Client: A methionine lies on a helix of my target, a bacterial Hpt domain-containing protein, and my nanobody is modelled with its loops gathered around it.

The target sequence is: MNDQPIFDKAGALERVEDDTELFFELIEMFFEDYDEQVTSIQSAISSSAAKELEETAHSIKSALGNIGAMKAYSLAYELEKLGREGSPNEGADLLGQLKESISLFQEEVESFRSSL

The starting nanobody is: QVQLVESGGGSVQAGGSLRLSCAASGRTFRLFRMAWFRQAPGKERENVAVISWRGGTIYYAESVKGRFTISRDNAKNTVYLQMNSLKPEDTAVYYCAAISLLQSDPLSARGYSYWGQGTQVTVSS

Predicted starting complex, target first:
Amino acid sequence: MNDQPIFDKAGALERVEDDTELFFELIEMFFEDYDEQVTSIQSAISSSAAKELEETAHSIKSALGNIGAMKAYSLAYELEKLGREGSPNEGADLLGQLKESISLFQEEVESFRSSL
Amino acid sequence: QVQLVESGGGSVQAGGSLRLSCAASGRTFRLFRMAWFRQAPGKERENVAVISWRGGTIYYAESVKGRFTISRDNAKNTVYLQMNSLKPEDTAVYYCAAISLLQSDPLSARGYSYWGQGTQVTVSS
């Protein structure tokens, strides 16, 4: 697992051409769906549904990359890999780490918002 | 929470032209790449064209290149599909769809969260 930042601000802003208003709207959109996405990942782990884990982890991984949540991205990648490898029941610790990383990401984004 | 409403469908003779419009509301339009999909009876829904949030074209299906043009007007929250040199095989229900900038794959229907009701295009010989 590479050391990735909680929040890669420069990469995230580059994707929206430094439009901070658009960036914060993307953040809002992510968190509107976040609880459902975590519930789907949890369900896939609990039911040992490998394909479902791969697909739901892939979806949140994509979103995390686009908003610069790169540590969370790496954790979602590991969950996707567990689904792909047929070991979905082993994902509970990774999901816990993913949720913690996203909580820290949210704090860093709010710090960024306050600095403007 | 995004609403998409297509218009401009109808019947036309082969060789003719139609312009489809899709009005978007509910969220900031720039958050989305926009696409047109189509579905002929008994066939899978297929991606026809995709346009970026800034108006650059990302994709055209090979079967429509040179004949169809996707465009968007961010001031009017509208995406268009100009369809020229229409052929009977272009007959389908055409759907407007939106995919957020949070998603990485704008070519697959899987990532599209918002869809219009569809508009029928019929091309007769």

Consultant: That is the target's Met29, numbering each chain sequentially rather than by an antibody scheme. Beside it lie the hydrophobic Leu22, Leu26, Phe30 and Ala63, with Glu17, Glu25, Glu32 and Asn66 forming a polar rim. All structures and outcomes here are predictions, with no affinity measurements behind them. Each round mutates the working design, meaning the best nanobody so far.

Client: After Phe32Ile/Leu102Tyr/Ser104Phe, how well does it bind?

Consultant: Probably far less well, and in a different pose. In CDR3, Leu102 lies against the target's Leu26, Met29, Phe30 and Ala63, its backbone hydrogen-bonding to Ala63 and Asn66. Tyrosine keeps the Ala63 contact but otherwise turns to target Asp33 and Ser59. Phe104 trades serine's hydrogen bond to Asn66 for packing, while CDR1's Ile32 reaches Glu25 and Leu26 as well as Met29. The added contacts apparently don't compensate, so the starting design stays.

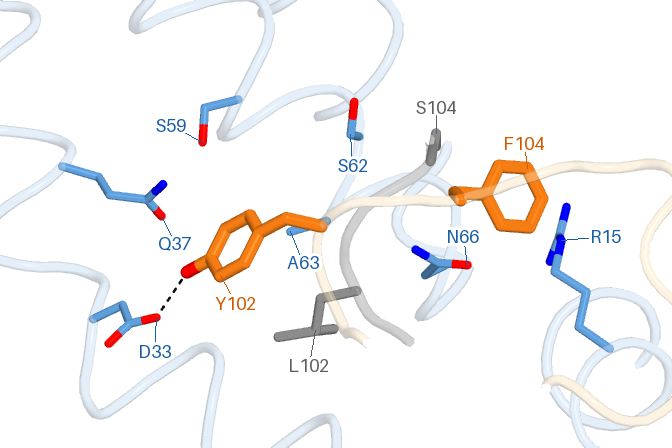
Leu102Tyr and Ser104Phe near target Asp33, Ser59, Ala63 and Asn66, with old side chains gray, new ones orange and target residues blue. Throughout, dashed lines are the polar contacts of just the one model drawn; the text goes by what most predictions agree on, which may be fewer bonds.

Client: Any binding benefit from Thr28Asn/Arg30Leu?

Consultant: Yes, a predicted benefit, and this becomes the working design. In CDR1, Asn28 preserves threonine's hydrogen bond and packing with target Glu25. Leu30 gives up arginine's salt bridge to target Asp19 but still touches Leu22. A nonpolar neighbor may suit that leucine, though neither mutation can take the credit alone.

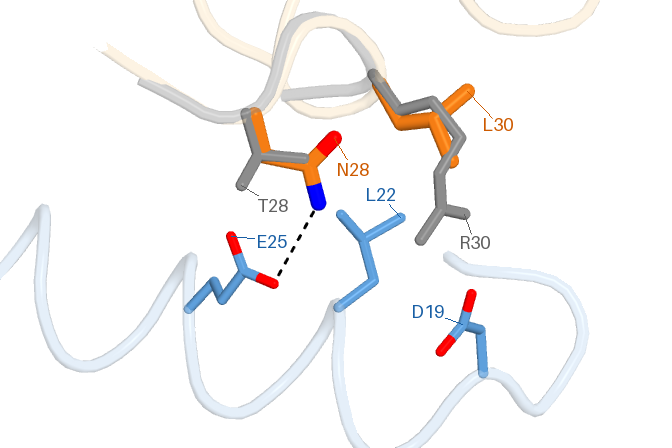
Thr28Asn and Arg30Leu beside target Asp19, Leu22 and Glu25.

Client: Does Trp53Ile/Leu102Lys/Arg110Gln gain or lose affinity?

Consultant: It is predicted to lose a great deal, and no reliable complex emerges. In the working design, CDR2's Trp53 covers target Val16, Glu17 and Leu22, while CDR3's Arg110 has no steady partner. Isoleucine offers less surface than tryptophan, and Lys102 would bring a charge into the hydrophobic patch. Either could be costly.

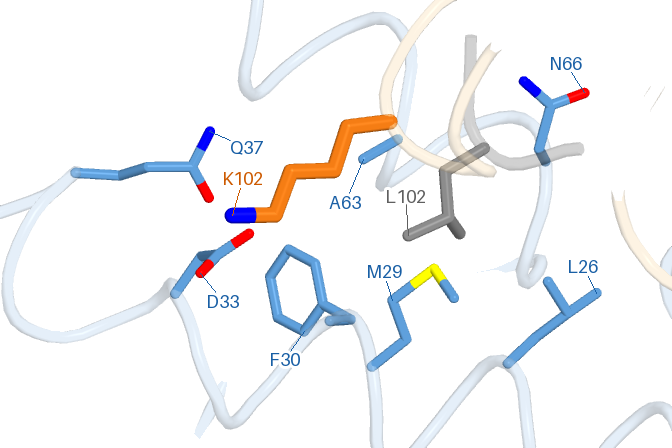
Leu102Lys laid onto the earlier design's pose, near target Leu26, Met29, Phe30 and Ala63.

Client: How does it bind with Leu31Phe/Phe32Trp/Ser104Asn?

Consultant: Probably much less well, with its placement left uncertain. CDR1's Leu31 normally nestles among target Leu22, Glu25, Leu26 and Met29, and our Phe32 also rests on Met29. Enlarging both may crowd that helix. Ser104 only grazes target Ser62 and Asn66 at this stage, so it has little to lose.

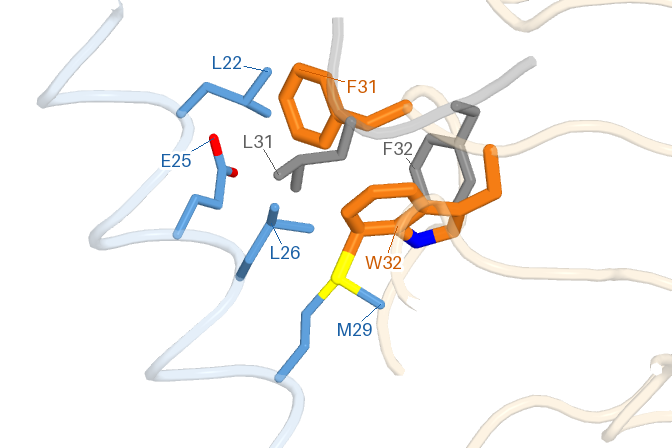
Leu31Phe and Phe32Trp against target Leu22, Glu25, Leu26 and Met29.

Client: Does Arg33Asn/Ser104Asn/Ala109Glu bring any benefit?

Consultant: Yes, binding is predicted to improve, and all three carry forward. Asn104 turns serine's glancing contact into a hydrogen bond with target Asn66, a natural pairing of amides. Our positions 33 and 109 have no steady target contact before or after. The new bond is the visible explanation, but indirect effects from the other mutations remain possible.

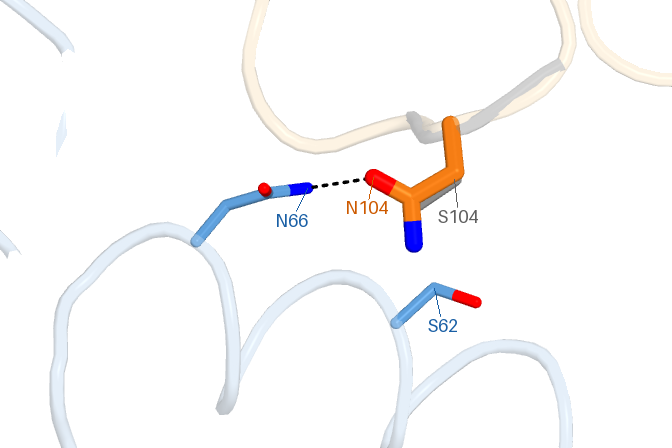
Ser104Asn beside target Ser62 and Asn66.

Client: Is affinity gained or lost with Trp53Asn/Arg54Ser/Leu101Val?

Consultant: Lost, by prediction, so the working design stands. The smaller CDR2 residues give up Trp53's hydrophobic cover and Arg54's salt bridge to target Glu17. In CDR3, Leu101 touches target Leu26 and hydrogen-bonds to Arg15 through its backbone, whereas valine only brushes the surface. Our Asn104 also switches from Asn66 to His58, and our Arg27 leaves Met29.

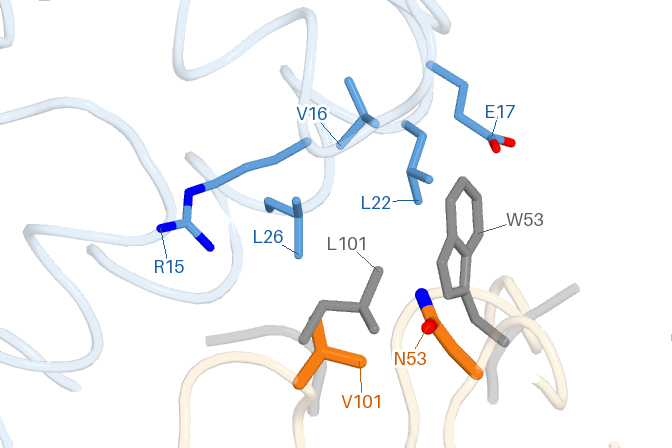
Leu101Val and Trp53Asn near target Arg15, Val16, Glu17, Leu22 and Leu26.

Client: After Arg110Lys/Gly111Ala, how well does it bind?

Consultant: Probably about as well as before, and the pair isn't kept. Arg110 forms a salt bridge with target Glu55 in the current working design, and lysine doesn't maintain it. Our position 111 makes no steady contact either way. That bridge seems to contribute little, as is common for exposed charge pairs.

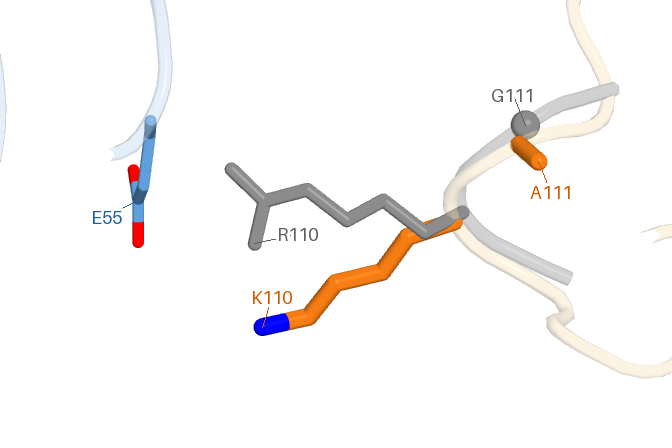
Arg110Lys and Gly111Ala, shown with target Glu55.

Client: Any benefit from Leu31Tyr/Leu102Tyr?

Consultant: None. It's a large predicted liability, with no trustworthy pose. Both leucines normally meet target Leu26 and Met29. Tyrosine brings a rigid ring and a hydroxyl that needs a partner, which plausibly fits poorly where leucine sits snugly.

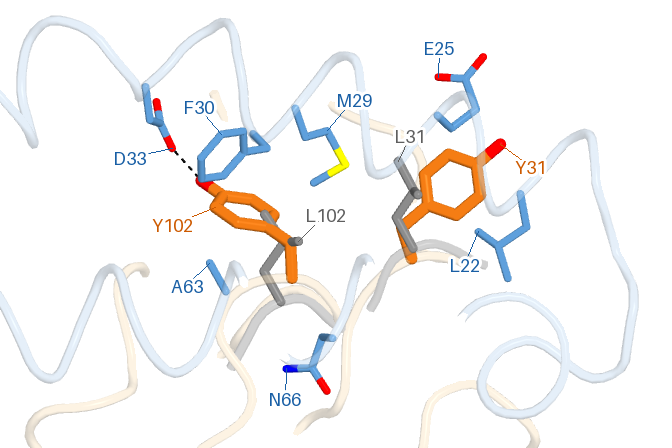
Leu102Tyr and Leu31Tyr near target Leu22, Met29, Phe30 and Ala63.

Client: Does Leu30Val/Leu31Phe/Leu101Ala gain or lose affinity?

Consultant: It is expected to lose heavily, and the binder has no clear placement. Shortening our residues 30 and 101 would pull them back from target Leu22 and Leu26 respectively, while Phe31 would need more room between those same leucines. Gaps, crowding or both could be responsible.

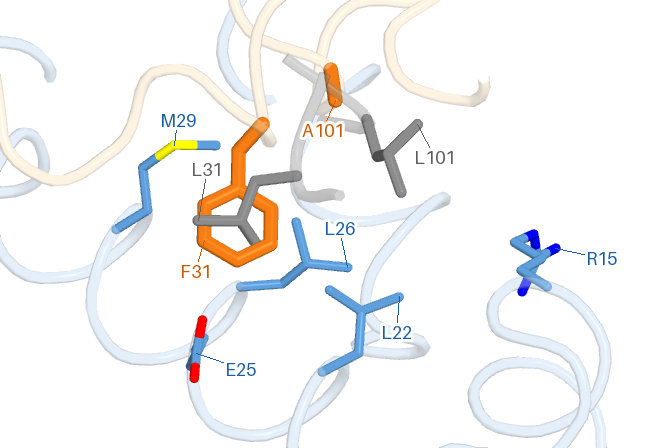
Leu31Phe and Leu101Ala near target Arg15, Leu22, Leu26 and Met29.

Client: How well does it bind after Asn28Leu/Leu102Phe?

Consultant: Probably far less well, and the model can't settle on a complex. Leu28 lacks a side chain able to renew the hydrogen bond to target Glu25. Phe102 stays hydrophobic but replaces a branched side chain with a flat ring beside target Phe30 and Ala63. Shape may matter there, though the two effects can't be separated.

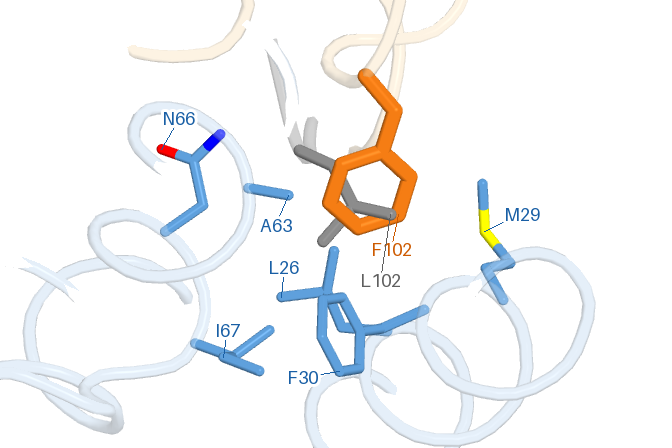
Leu102Phe among target Leu26, Met29, Phe30, Ala63 and Ile67.

Client: Is there a benefit from Leu31Val/Arg54Ile/Asn104Leu?

Consultant: No, the prediction is a steep drop in binding. Val31 retains all of leucine's partners, though perhaps less closely. Ile54 touches target Glu17 but cannot form a salt bridge. Leu104 rests against target Ser62 and Asn66, gaining a backbone hydrogen bond to the former while losing the bond to the latter. Nonpolar side chains seem a poor exchange on this polar rim.

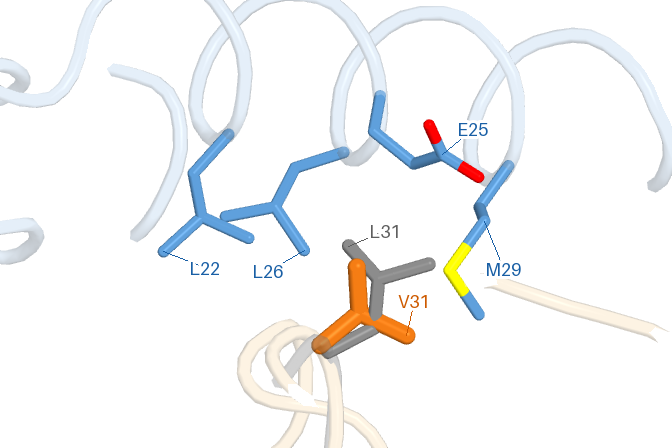
Leu31Val against target Leu22, Glu25, Leu26 and Met29.

Client: Which way does affinity go with Leu30Lys/Arg54Tyr/Leu102Ser?

Consultant: Sharply down, in the prediction, with no dependable pose. Lys30 puts a charge back beside target Leu22, and Tyr54 removes the charge that pairs with Glu17. Ser102 is small and polar, so it would probably leave the hydrophobic patch around target Phe30 unfilled.

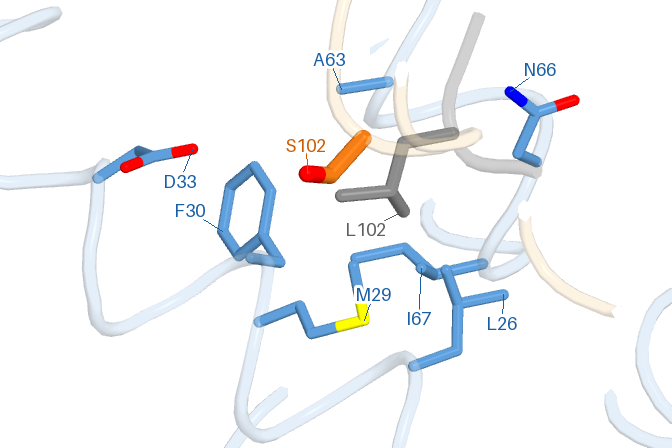
Leu102Ser near target Leu26, Met29, Phe30 and Ala63.

Client: After Leu101Phe/Gln103Asn, how well does it bind?

Consultant: Probably much less well. Phe101 still reaches target Leu26, but the backbone bond to Arg15 goes. Asn103 loses glutamine's faint contacts with target Arg15, Ser59 and Asn66. The unchanged Leu102 gains packing with Asn66 yet loses Phe30 and its backbone bond to Ala63, while our Trp53 leaves Glu17. This suggests that altering Leu102's neighbors can unseat it.

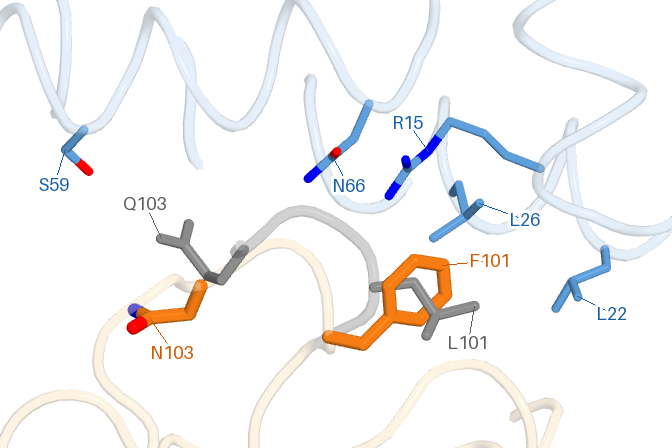
Leu101Phe and Gln103Asn near target Arg15, Leu26, Ser59 and Asn66.

Client: Any binding benefit from Ser100Gly/Leu101Ile/Leu102Phe?

Consultant: None. The predicted penalty is large, and the pose is unresolved. Glycine removes the side chain with which Ser100 touches target Met29, and may loosen CDR3. Isoleucine branches closer to the backbone than leucine, and phenylalanine is bulkier, so the whole stretch facing target Leu26 and Met29 changes shape.

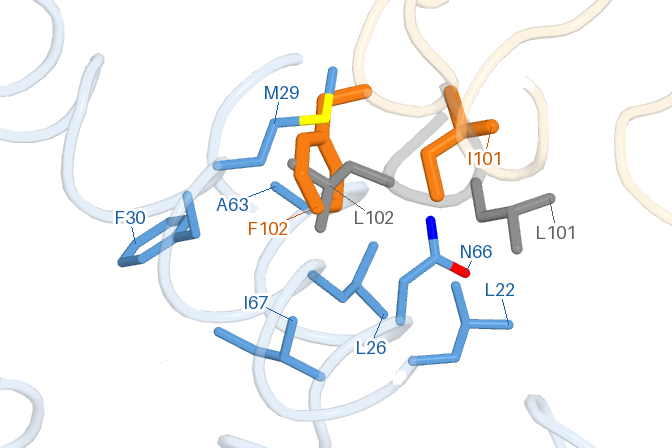
Leu102Phe and Leu101Ile near target Leu26, Met29, Phe30 and Ala63.

Client: Does Trp53Tyr/Leu101Gly gain or lose affinity?

Consultant: It loses a lot, according to the model. Tyr53 meets target Leu26 instead of Val16, Glu17 and Leu22, while Gly101 only skims Met29 and Asn66. Our Arg54 swaps its Glu17 salt bridge for contacts with Arg15, and Asn104 picks up Ser62, but our Arg27 and Phe32 both leave Met29. The interface seems to shift when these large side chains shrink.

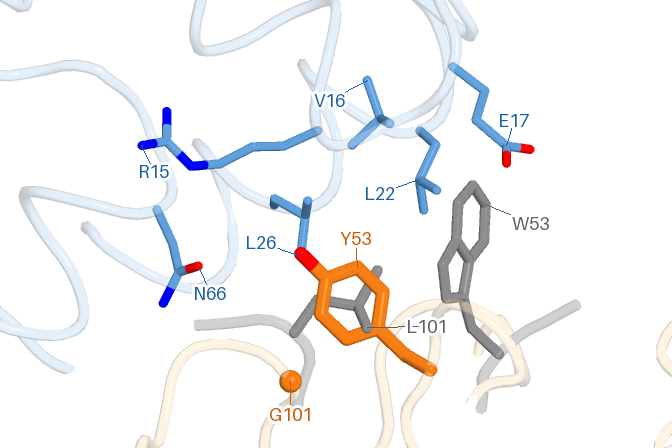
Trp53Tyr and Leu101Gly near target Val16, Glu17, Leu22 and Leu26.

Client: How does it bind with Leu31Ile/Leu101Tyr?

Consultant: Probably far less well, with no convincing arrangement on the target. Both original leucines touch target Leu26. Isoleucine keeps the volume but changes the branching, while tyrosine adds bulk and polarity. Either could disturb a close fit, so this doesn't establish that Ile31 alone is harmful.

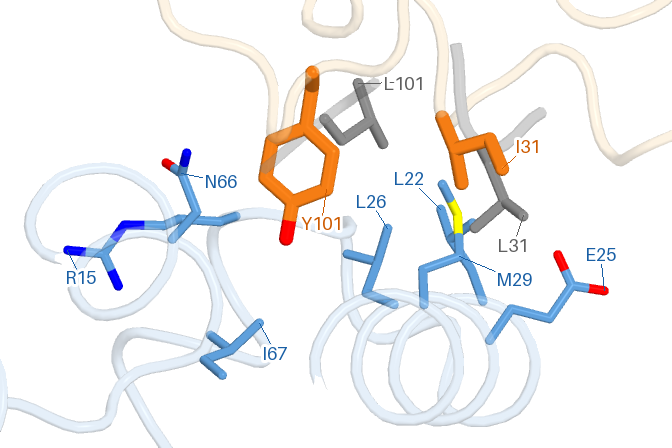
Leu31Ile and Leu101Tyr near target Arg15, Leu22, Leu26 and Met29.

Client: Any benefit from Pro106Tyr/Arg110Lys?

Consultant: Yes, a predicted benefit, and both are kept. Our residue 106 has no steady target contact as proline or tyrosine, and Lys110 reduces the Glu55 salt bridge to a light touch. However, our Asp105 gains a hydrogen bond to target His58. Removing proline may let CDR3 settle differently. Arg110Lys makes no net difference alongside Gly111Ala, which points toward Pro106Tyr without isolating it.

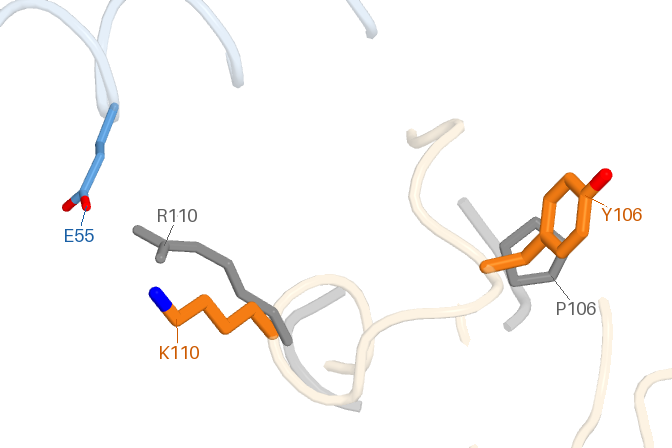
Arg110Lys and Pro106Tyr, shown with target Glu55.

Client: Which design is best overall?

Consultant: The one carrying Thr28Asn/Arg30Leu/Arg33Asn/Ser104Asn/Pro106Tyr/Ala109Glu/Arg110Lys. It is predicted to bind far better than the start, with a confidently modelled interface.

Its sequence is: QVQLVESGGGSVQAGGSLRLSCAASGRNFLLFNMAWFRQAPGKERENVAVISWRGGTIYYAESVKGRFTISRDNAKNTVYLQMNSLKPEDTAVYYCAAISLLQNDYLSEKGYSYWGQGTQVTVSS

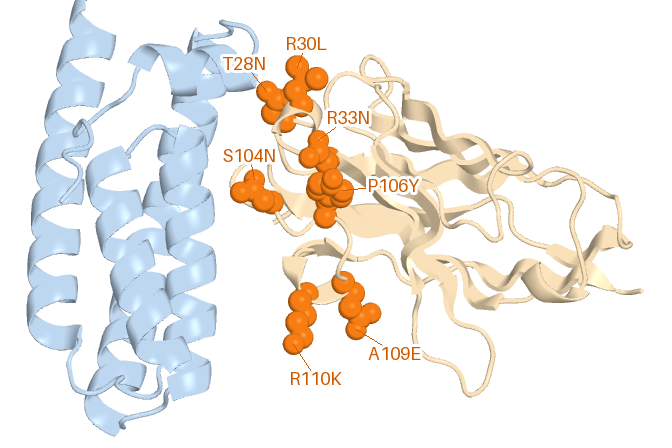
The whole final complex, with the target pale blue, the binder pale orange and side chains that differ from the start as orange spheres.

Client: So what does this target want from a binder?

Consultant: The predictions favor leucines at binder positions 31, 101 and 102, covering the hydrophobic patch of target Leu22, Leu26, Met29, Phe30 and Ala63, with Leu102's backbone bonded to Ala63 and Asn66. Our Phe32 and Ser100 add cover on Met29, and the broad Trp53 spans Val16, Glu17 and Leu22.

Around the rim, they favor complementary polar groups: the binder's Arg27 and Arg54 opposite target Glu32 and Glu17, and its Asn28, Gln103, Asn104 and Asp105 hydrogen-bonding to Glu25, the Ser59 backbone, Asn66 and His58 respectively. The salt bridges to Asp19 and Glu55 appear dispensable.

They argue against enlarging, shrinking, rebranching or charging the central leucines, trimming Trp53, or making positions 28, 54 and 104 hydrophobic. Because the mutations come in groups, each warning is an inference, but the modelled gains all come from changing the edges while keeping that core intact.